Interviewer: The target is a GIY-YIG nuclease family protein, with this sequence: MWFVYLVRCQDSTLYTGMTNNVEQRLAKHNRGKGARYTRTRRPVQLVYQEIQASRSLALKREYAIKGLSRREKESLIQKESTPHCEWKPGDSSLAR

The starting minibinder is: QNEDDQFEGTPREGMVDRMVHLGMRAFHRTAKSMLDQGIITQEQFDEFFDRFVEMMADIQEAAQ

The predicted pose of the binder on its target:
């Protein structure tokens, strides 16, 4: 099981990575053993993750996310944190 | 973005990951250019890129 993720660095920049263990990888970043980019921009905070079925699928997805604009990456982050619930419909929800 | 500092913890692991990411970018640029020029079809581009990604993933796995 593989994950593709975004971390937000101390300077507010975003870093894209992939791993089979998000908790371990995040700790490695914050110990300064993760990547050169994040080493000088610690602490980093996990802001997005998704599951991929294989290493190759994760690598392909990681490459795709790295090519996104900052706005597009922020859109990914917002979608994951937004509850998607159709159970409580209302007139104002239709006006979105 | 001119950042290529995707190194993992050890120099060897970081070197392989950097090599893979640079290779992915180079291959994609070349294949995209061929697609845009009509040298290959979209179906060929998708197949070639998927095969390259599989190869790169195998290289990363072997380096673990």
């Amino acid at each position: 099981m593989w994950f593709v993720y975004l971390v937000r660095c101390q300077d507010s920049t975003l870093y894209t990575g992939m791993t089979n263990n998000v908790e371990q990888r995040l700790a490695k970043h914050n110990r300064g053993k993760g990547a050169r980019y994040t080493r000088t921009r610690r602490p980093v905070q996990l802001v997005y993750q998704e599951i991929q079925a294989s290493r190759s699928l994760a690598l392909k997805r990681e490459y795709a996310i790295k090519g996104l604009s900052r706005r597009e990456k922020e859109s990914l982050i917002q979608k994951e944190s937004t509850p998607h619930c159709e159970w409580k419909p209302g007139d104002s929800s239709l006006a979105r | 973005q001119n950042e290529d500092d995707q190194f993992e913890g050890t120099p060897r692991e970081g070197m392989v990951d950097r090599m893979v990411h640079l290779g992915m970018r180079a291959f994609h640029r070349t294949a995209k250019s061929m697609l845009d020029q009509g040298i290959i079809t979209q179906e060929q581009f998708d197949e070639f890129f998927d095969r390259f990604v599989e190869m790169m993933a195998d290289i990363q796995e072997a380096a673990q």

Designer: All structures and binding effects discussed here are computed predictions, not experimental measurements.

Interviewer: What does F49W+Q64M do to the binder?

Designer: Predicted binding is stronger, so this becomes the working design. In helix 2, Phe49 rests against the target's Lys60 and Tyr63, while Trp49 touches only Tyr63. The binder shifts, bringing its Gln60 against target Leu59. Terminal position 64 just grazes target Arg55 either way. The broader tryptophan ring may suit the tyrosine, though the changes are not separated.

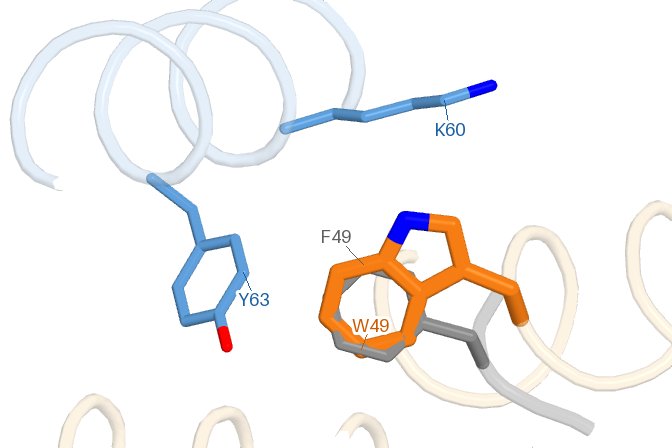
F49W beside target Lys60 and Tyr63, with the old side chain gray, the new one orange and target residues blue. Each close-up shows one of several predicted models, with close polar atoms joined by dashes; a bond that most other predictions lack is treated as absent in the text.

Interviewer: How does E8P+W49F compare with that?

Designer: It is predicted to impair binding. The binder's loop residue Glu8 forms a salt bridge with target Arg25, whereas uncharged proline only brushes target Tyr15, Gly34 and Ala35. Phe49 regains target Lys60. As the pose moves, binder Glu54 settles against target Ser56, and binder His21 loses its hydrogen bond to target Glu62. Either change could be responsible.

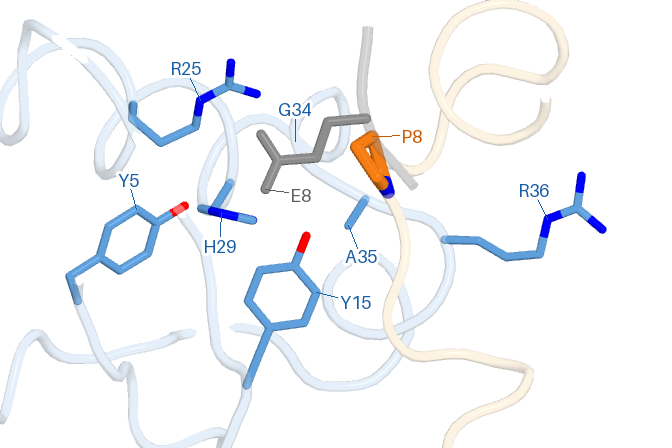
E8P with nearby target residues, including Tyr15, Arg25, Gly34 and Ala35.

Interviewer: And G14A+M64Q?

Designer: This mutant is predicted to be beneficial and is carried forward. The contacts don't explain why. Position 14 has no lasting contact with the target, position 64 still skims target Arg55, and the pose shifts at the cost of the bond from binder His21 to target Glu62. Alanine favors helices more than glycine does, so it may steady helix 1.

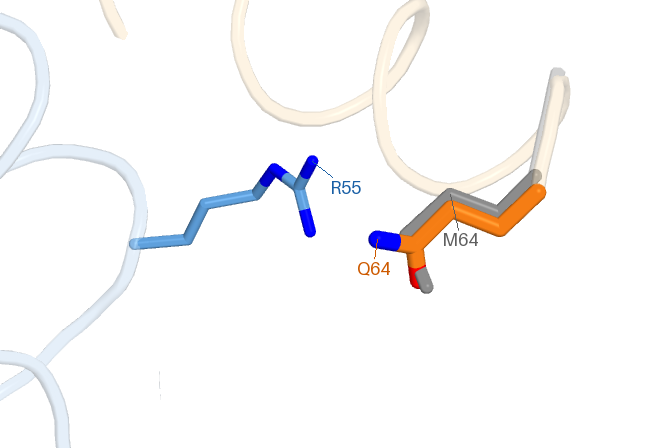
M64Q near target Arg55.

Interviewer: What about D50W+M56Y?

Designer: Predicted binding is much weaker. In helix 2, Asp50 pairs with the positive charge of target Lys60. Tryptophan lies against that lysine and target Leu57, but cannot form the salt bridge, which is a plausible cost. Binder position 56 hardly reaches target Leu59 before or after, and binder Glu8 loses its packing against target Gly34.

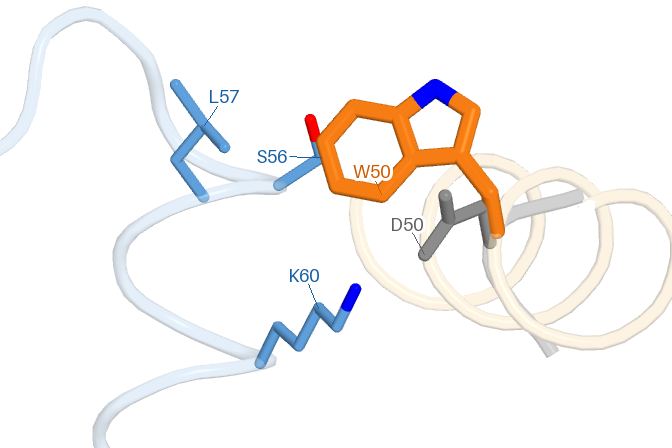
D50W with target Ser56, Leu57 and Lys60.

Interviewer: What happens with V20A+M24R?

Designer: It is predicted to be strongly deleterious. In the working design, both helix 1 residues cover target Leu59, and Met24 also meets target Tyr63. The mutant cannot be placed reliably, so its contacts are unknown. Shrinking one hydrophobic side chain and putting a charge on its neighbor probably spoils the match to this nonpolar patch.

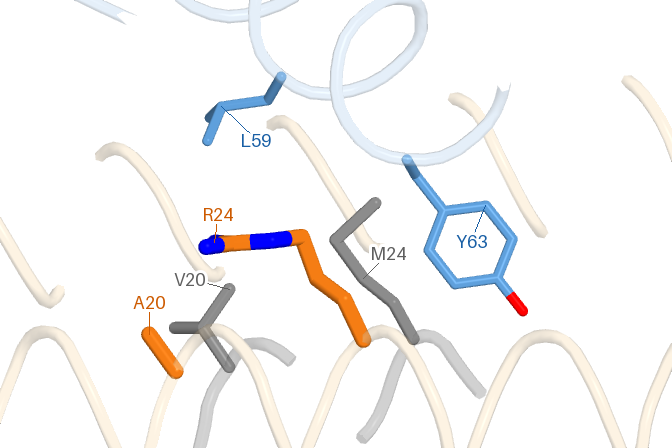
V20A and M24R with target Leu59 and Tyr63.

Interviewer: How does F7I+W49I fare?

Designer: Far weaker binding is predicted, with no dependable bound arrangement. Beforehand, Phe7 in the binder's loop only brushes target Ala35, while Trp49 leans on target Tyr63. Both rings give way to a smaller, branched side chain. I suspect position 49 because it has more contact to lose, but Phe7 could help shape the loop.

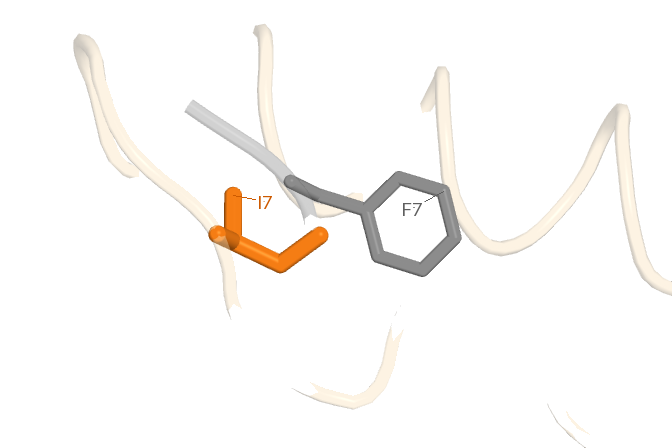
F7I, with the mutant laid onto the working design's pose and no target residue close enough to draw.

Interviewer: What is the prediction for H21W+Q60D?

Designer: Predicted binding is weaker. In helix 1, His21 scarcely meets target Lys66, while tryptophan lies against both it and target Tyr63. In helix 2, Gln60 hydrogen-bonds to target Arg55 and touches target Leu59. The shorter aspartate makes a salt bridge with Arg55 but leaves the leucine. That lost packing may outweigh the charge pairing, or the tryptophan may fit poorly.

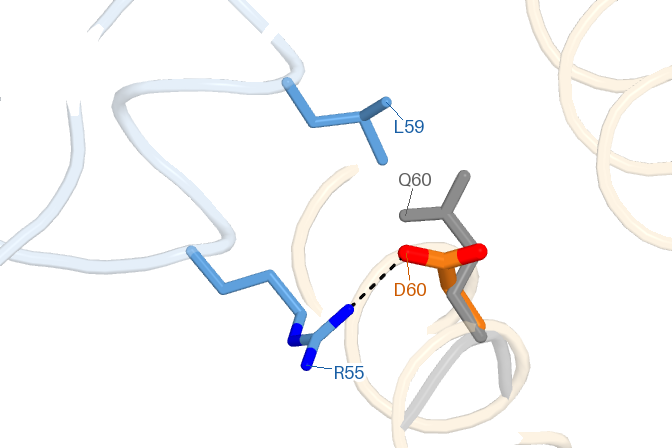
Q60D beside target Arg55 and Leu59.

Interviewer: And D5E+W49F?

Designer: The pair is predicted to be deleterious. In the binder's loop, Glu5 keeps the packing and backbone-to-backbone hydrogen bonds that Asp5 makes with target Arg36 and Tyr37. Phe49 again touches target Lys60 as well as Tyr63. With the loop contacts preserved, this suggests a preference for tryptophan at 49, although the longer glutamate could have its own cost.

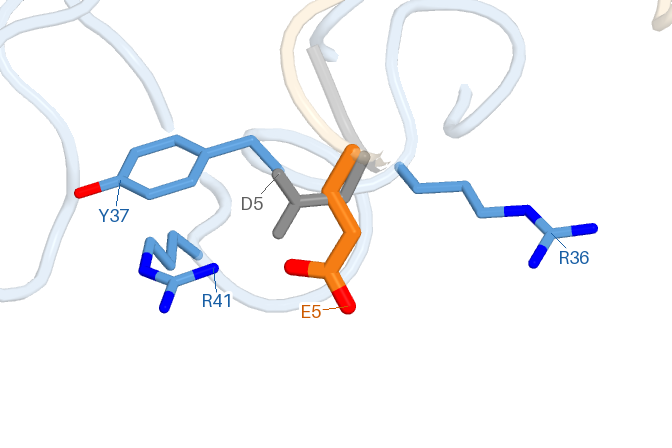
D5E with target Arg36, Tyr37 and Arg41.

Interviewer: What does H21L+A57T do?

Designer: It is predicted to impair binding. Leu21 trades histidine's glancing contact with target Lys66 for packing against target Tyr63. In helix 2, Thr57 sits against target Arg55 and Ser56, as alanine does. However, binder Gln60 loses both its hydrogen bond to Arg55 and its contact with target Leu59. The branched threonine may crowd that corner.

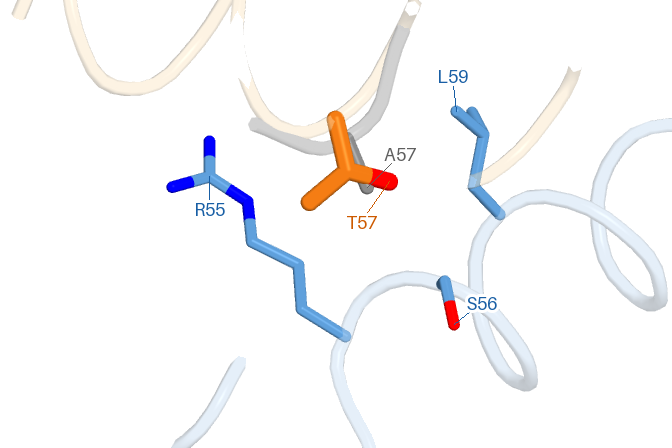
A57T beside target Arg55, Ser56 and Leu59.

Interviewer: How about D5P+A57S?

Designer: This one is predicted to be neutral, and the working design stays. Proline, which has no backbone NH, loses Asp5's hydrogen bonds to target Arg36 and Tyr37 and only grazes Arg36. In the shifted pose, Ser57 stays against target Ser56 and adds hydrogen bonding to target Arg55, partly involving backbone. A gain there may offset a loss in the loop.

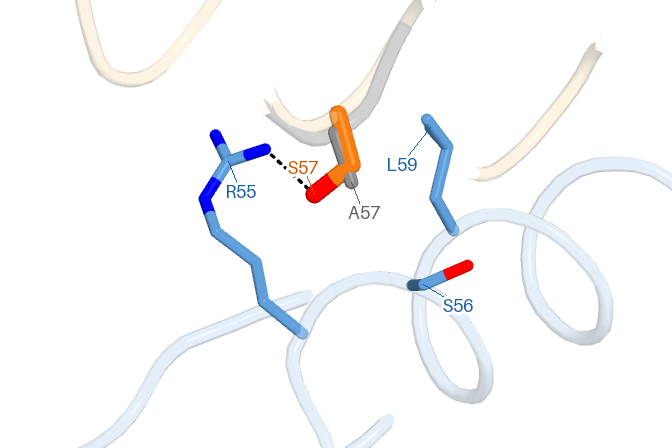
A57S with target Arg55, Ser56 and Leu59.

Interviewer: What comes of R25L+V53F?

Designer: Predicted binding is far weaker. Val53, in helix 2, nestles among the target's Ser56, Leu59 and Lys60. Phenylalanine leaves Ser56 and reaches target Tyr63. Binder Leu25 also presses on that tyrosine, which the arginine hardly touches. Binder His28 loses its packing there, while binder Glu54 gains contact with Ser56. The new ring may be too bulky for the valine's niche.

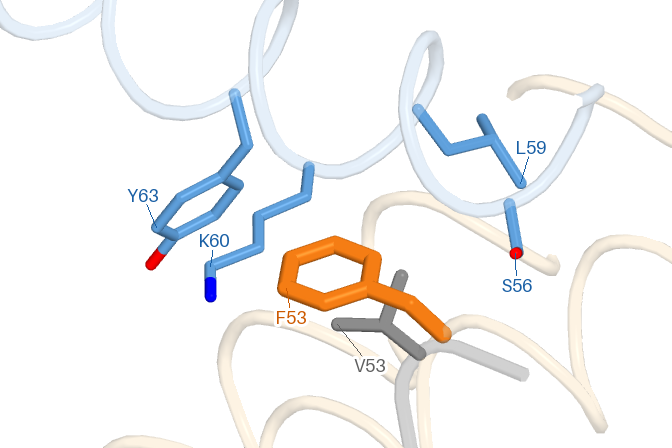
V53F among target Ser56, Leu59, Lys60 and Tyr63.

Interviewer: And the mutant D5M+D50V?

Designer: It is predicted to be deleterious. Met5 lets go of target Arg36 and Tyr37, and Val50 replaces the salt bridge to target Lys60 with a faint touch. The binder moves, its Gln6 meeting Arg36 and its His21 bonding to target Glu62, apparently without making up the difference. This fits a role for Asp50's charge, though the loop's loss could also contribute.

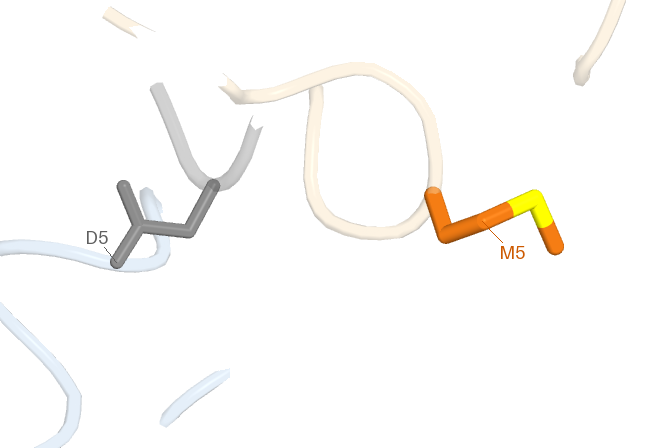
D5M, with the old binder laid onto the new pose and no target residue close enough to draw.

Interviewer: Where does E8V+V53Q land?

Designer: It is predicted to impair binding severely, and no trustworthy pose emerges. Glu8 normally lies along target Arg25, Gly34 and Ala35, and valine has neither its reach nor its charge. Glutamine puts a longer, polar side chain where Val53 fits against target Ser56, Leu59 and Lys60. Either could undermine the interface.

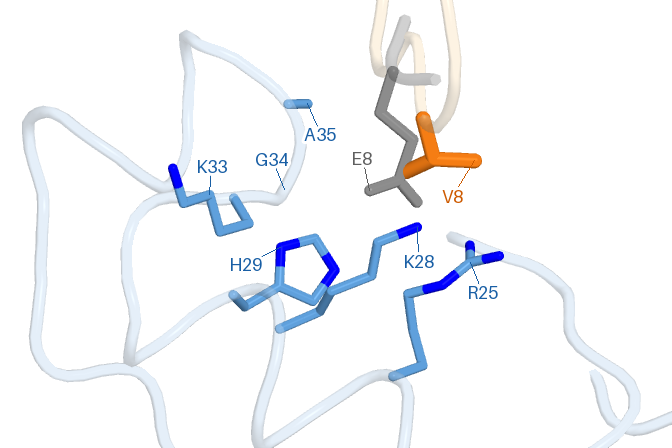
E8V laid onto the working design's pose, near target residues including Arg25, Gly34 and Ala35.

Interviewer: What about V53I+E54D?

Designer: Weaker binding is predicted. Ile53 keeps valine's target partners, Ser56, Leu59 and Lys60. Next door, Asp54 hydrogen-bonds to Ser56, which Glu54 only skims, and binder His21 bonds to target Glu62. These contacts don't account for the decline. Perhaps even one extra carbon is awkward at 53, or aspartate destabilizes the helix.

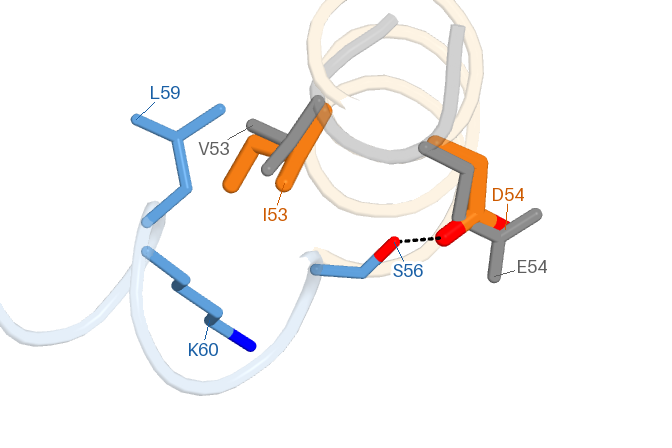
V53I and E54D beside target Ser56, Leu59 and Lys60.

Interviewer: How does E8M+F48R fare?

Designer: It is predicted to improve binding and becomes the working design. Met8 gives up the salt bridge but still lies along target Arg25, Gly34 and Ala35, and adds target Lys28 and His29. A flexible, nonpolar chain may suit the hydrocarbon stems of the arginine and lysine. Position 48, in helix 2, makes no sustained target contact either way, but arginine there could help indirectly.

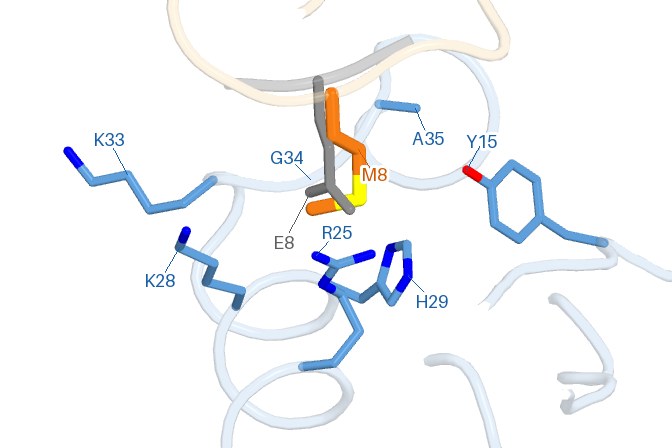
E8M among target residues including Arg25, Lys28, His29, Gly34 and Ala35.

Interviewer: What does D5W+R25L do?

Designer: Predicted binding is much weaker, so neither change is kept. Trp5 abandons the backbone pairing with target Arg36 and Tyr37 and rests on target Lys66. The pose shifts, binder Gln6 loses its packing against target Tyr15, and binder Leu25 again meets target Tyr63. The loop's lost contacts may be to blame, but both mutants carrying R25L fare very poorly.

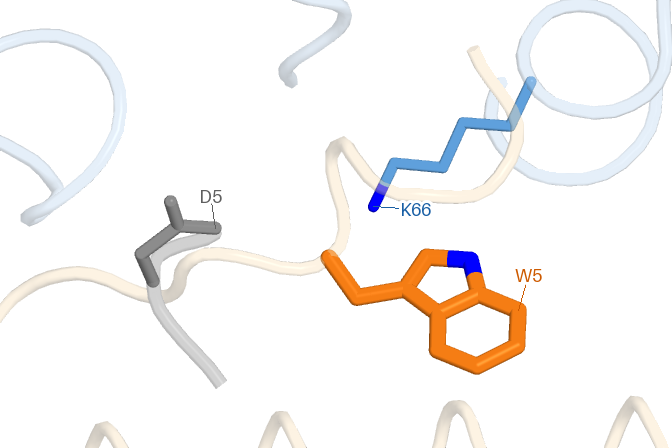
D5W near target Lys66, with the old binder laid onto the new pose.

Interviewer: Which design is best overall?

Designer: The one carrying E8M+G14A+F48R+F49W, with position 64 back to glutamine. Its predicted binding is far stronger than the starting design's, and its interface is modelled with confidence.

Its sequence is: QNEDDQFMGTPREAMVDRMVHLGMRAFHRTAKSMLDQGIITQEQFDERWDRFVEMMADIQEAAQ

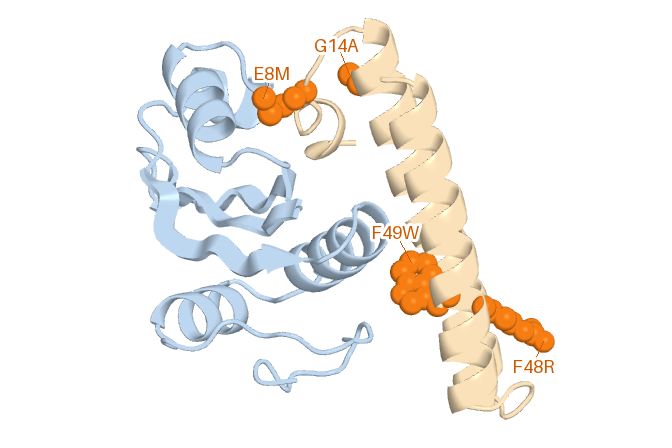
The final complex, with the target pale blue, the binder pale orange and side chains that differ from the start as orange spheres.

Interviewer: So what does this target want from a binder?

Designer: The predictions favor hydrophobic cover over target Leu59 and Tyr63, from the binder's Val20, Met24, a broad Trp49 and a compact Val53, with His28 alongside. Around that patch, they favor an acidic Asp50 facing target Lys60, a small residue at 57, and Gln60 reaching both target Arg55 and Leu59.

In the binder's loop, they favor a long, flexible Met8 against target Arg25, Lys28 and His29, with Gln6 at target Tyr15. Asp5 pairs its backbone with target Arg36 and Tyr37, although one neutral mutant does without that. Ala14 and Arg48 accompany gains from outside the interface.

Since the changes come in pairs, each preference is an inference. Still, the predictions argue against stripping hydrophobic cover from helix 1, shrinking Trp49, removing Asp50's charge, putting leucine at 25, or making position 53 larger or polar.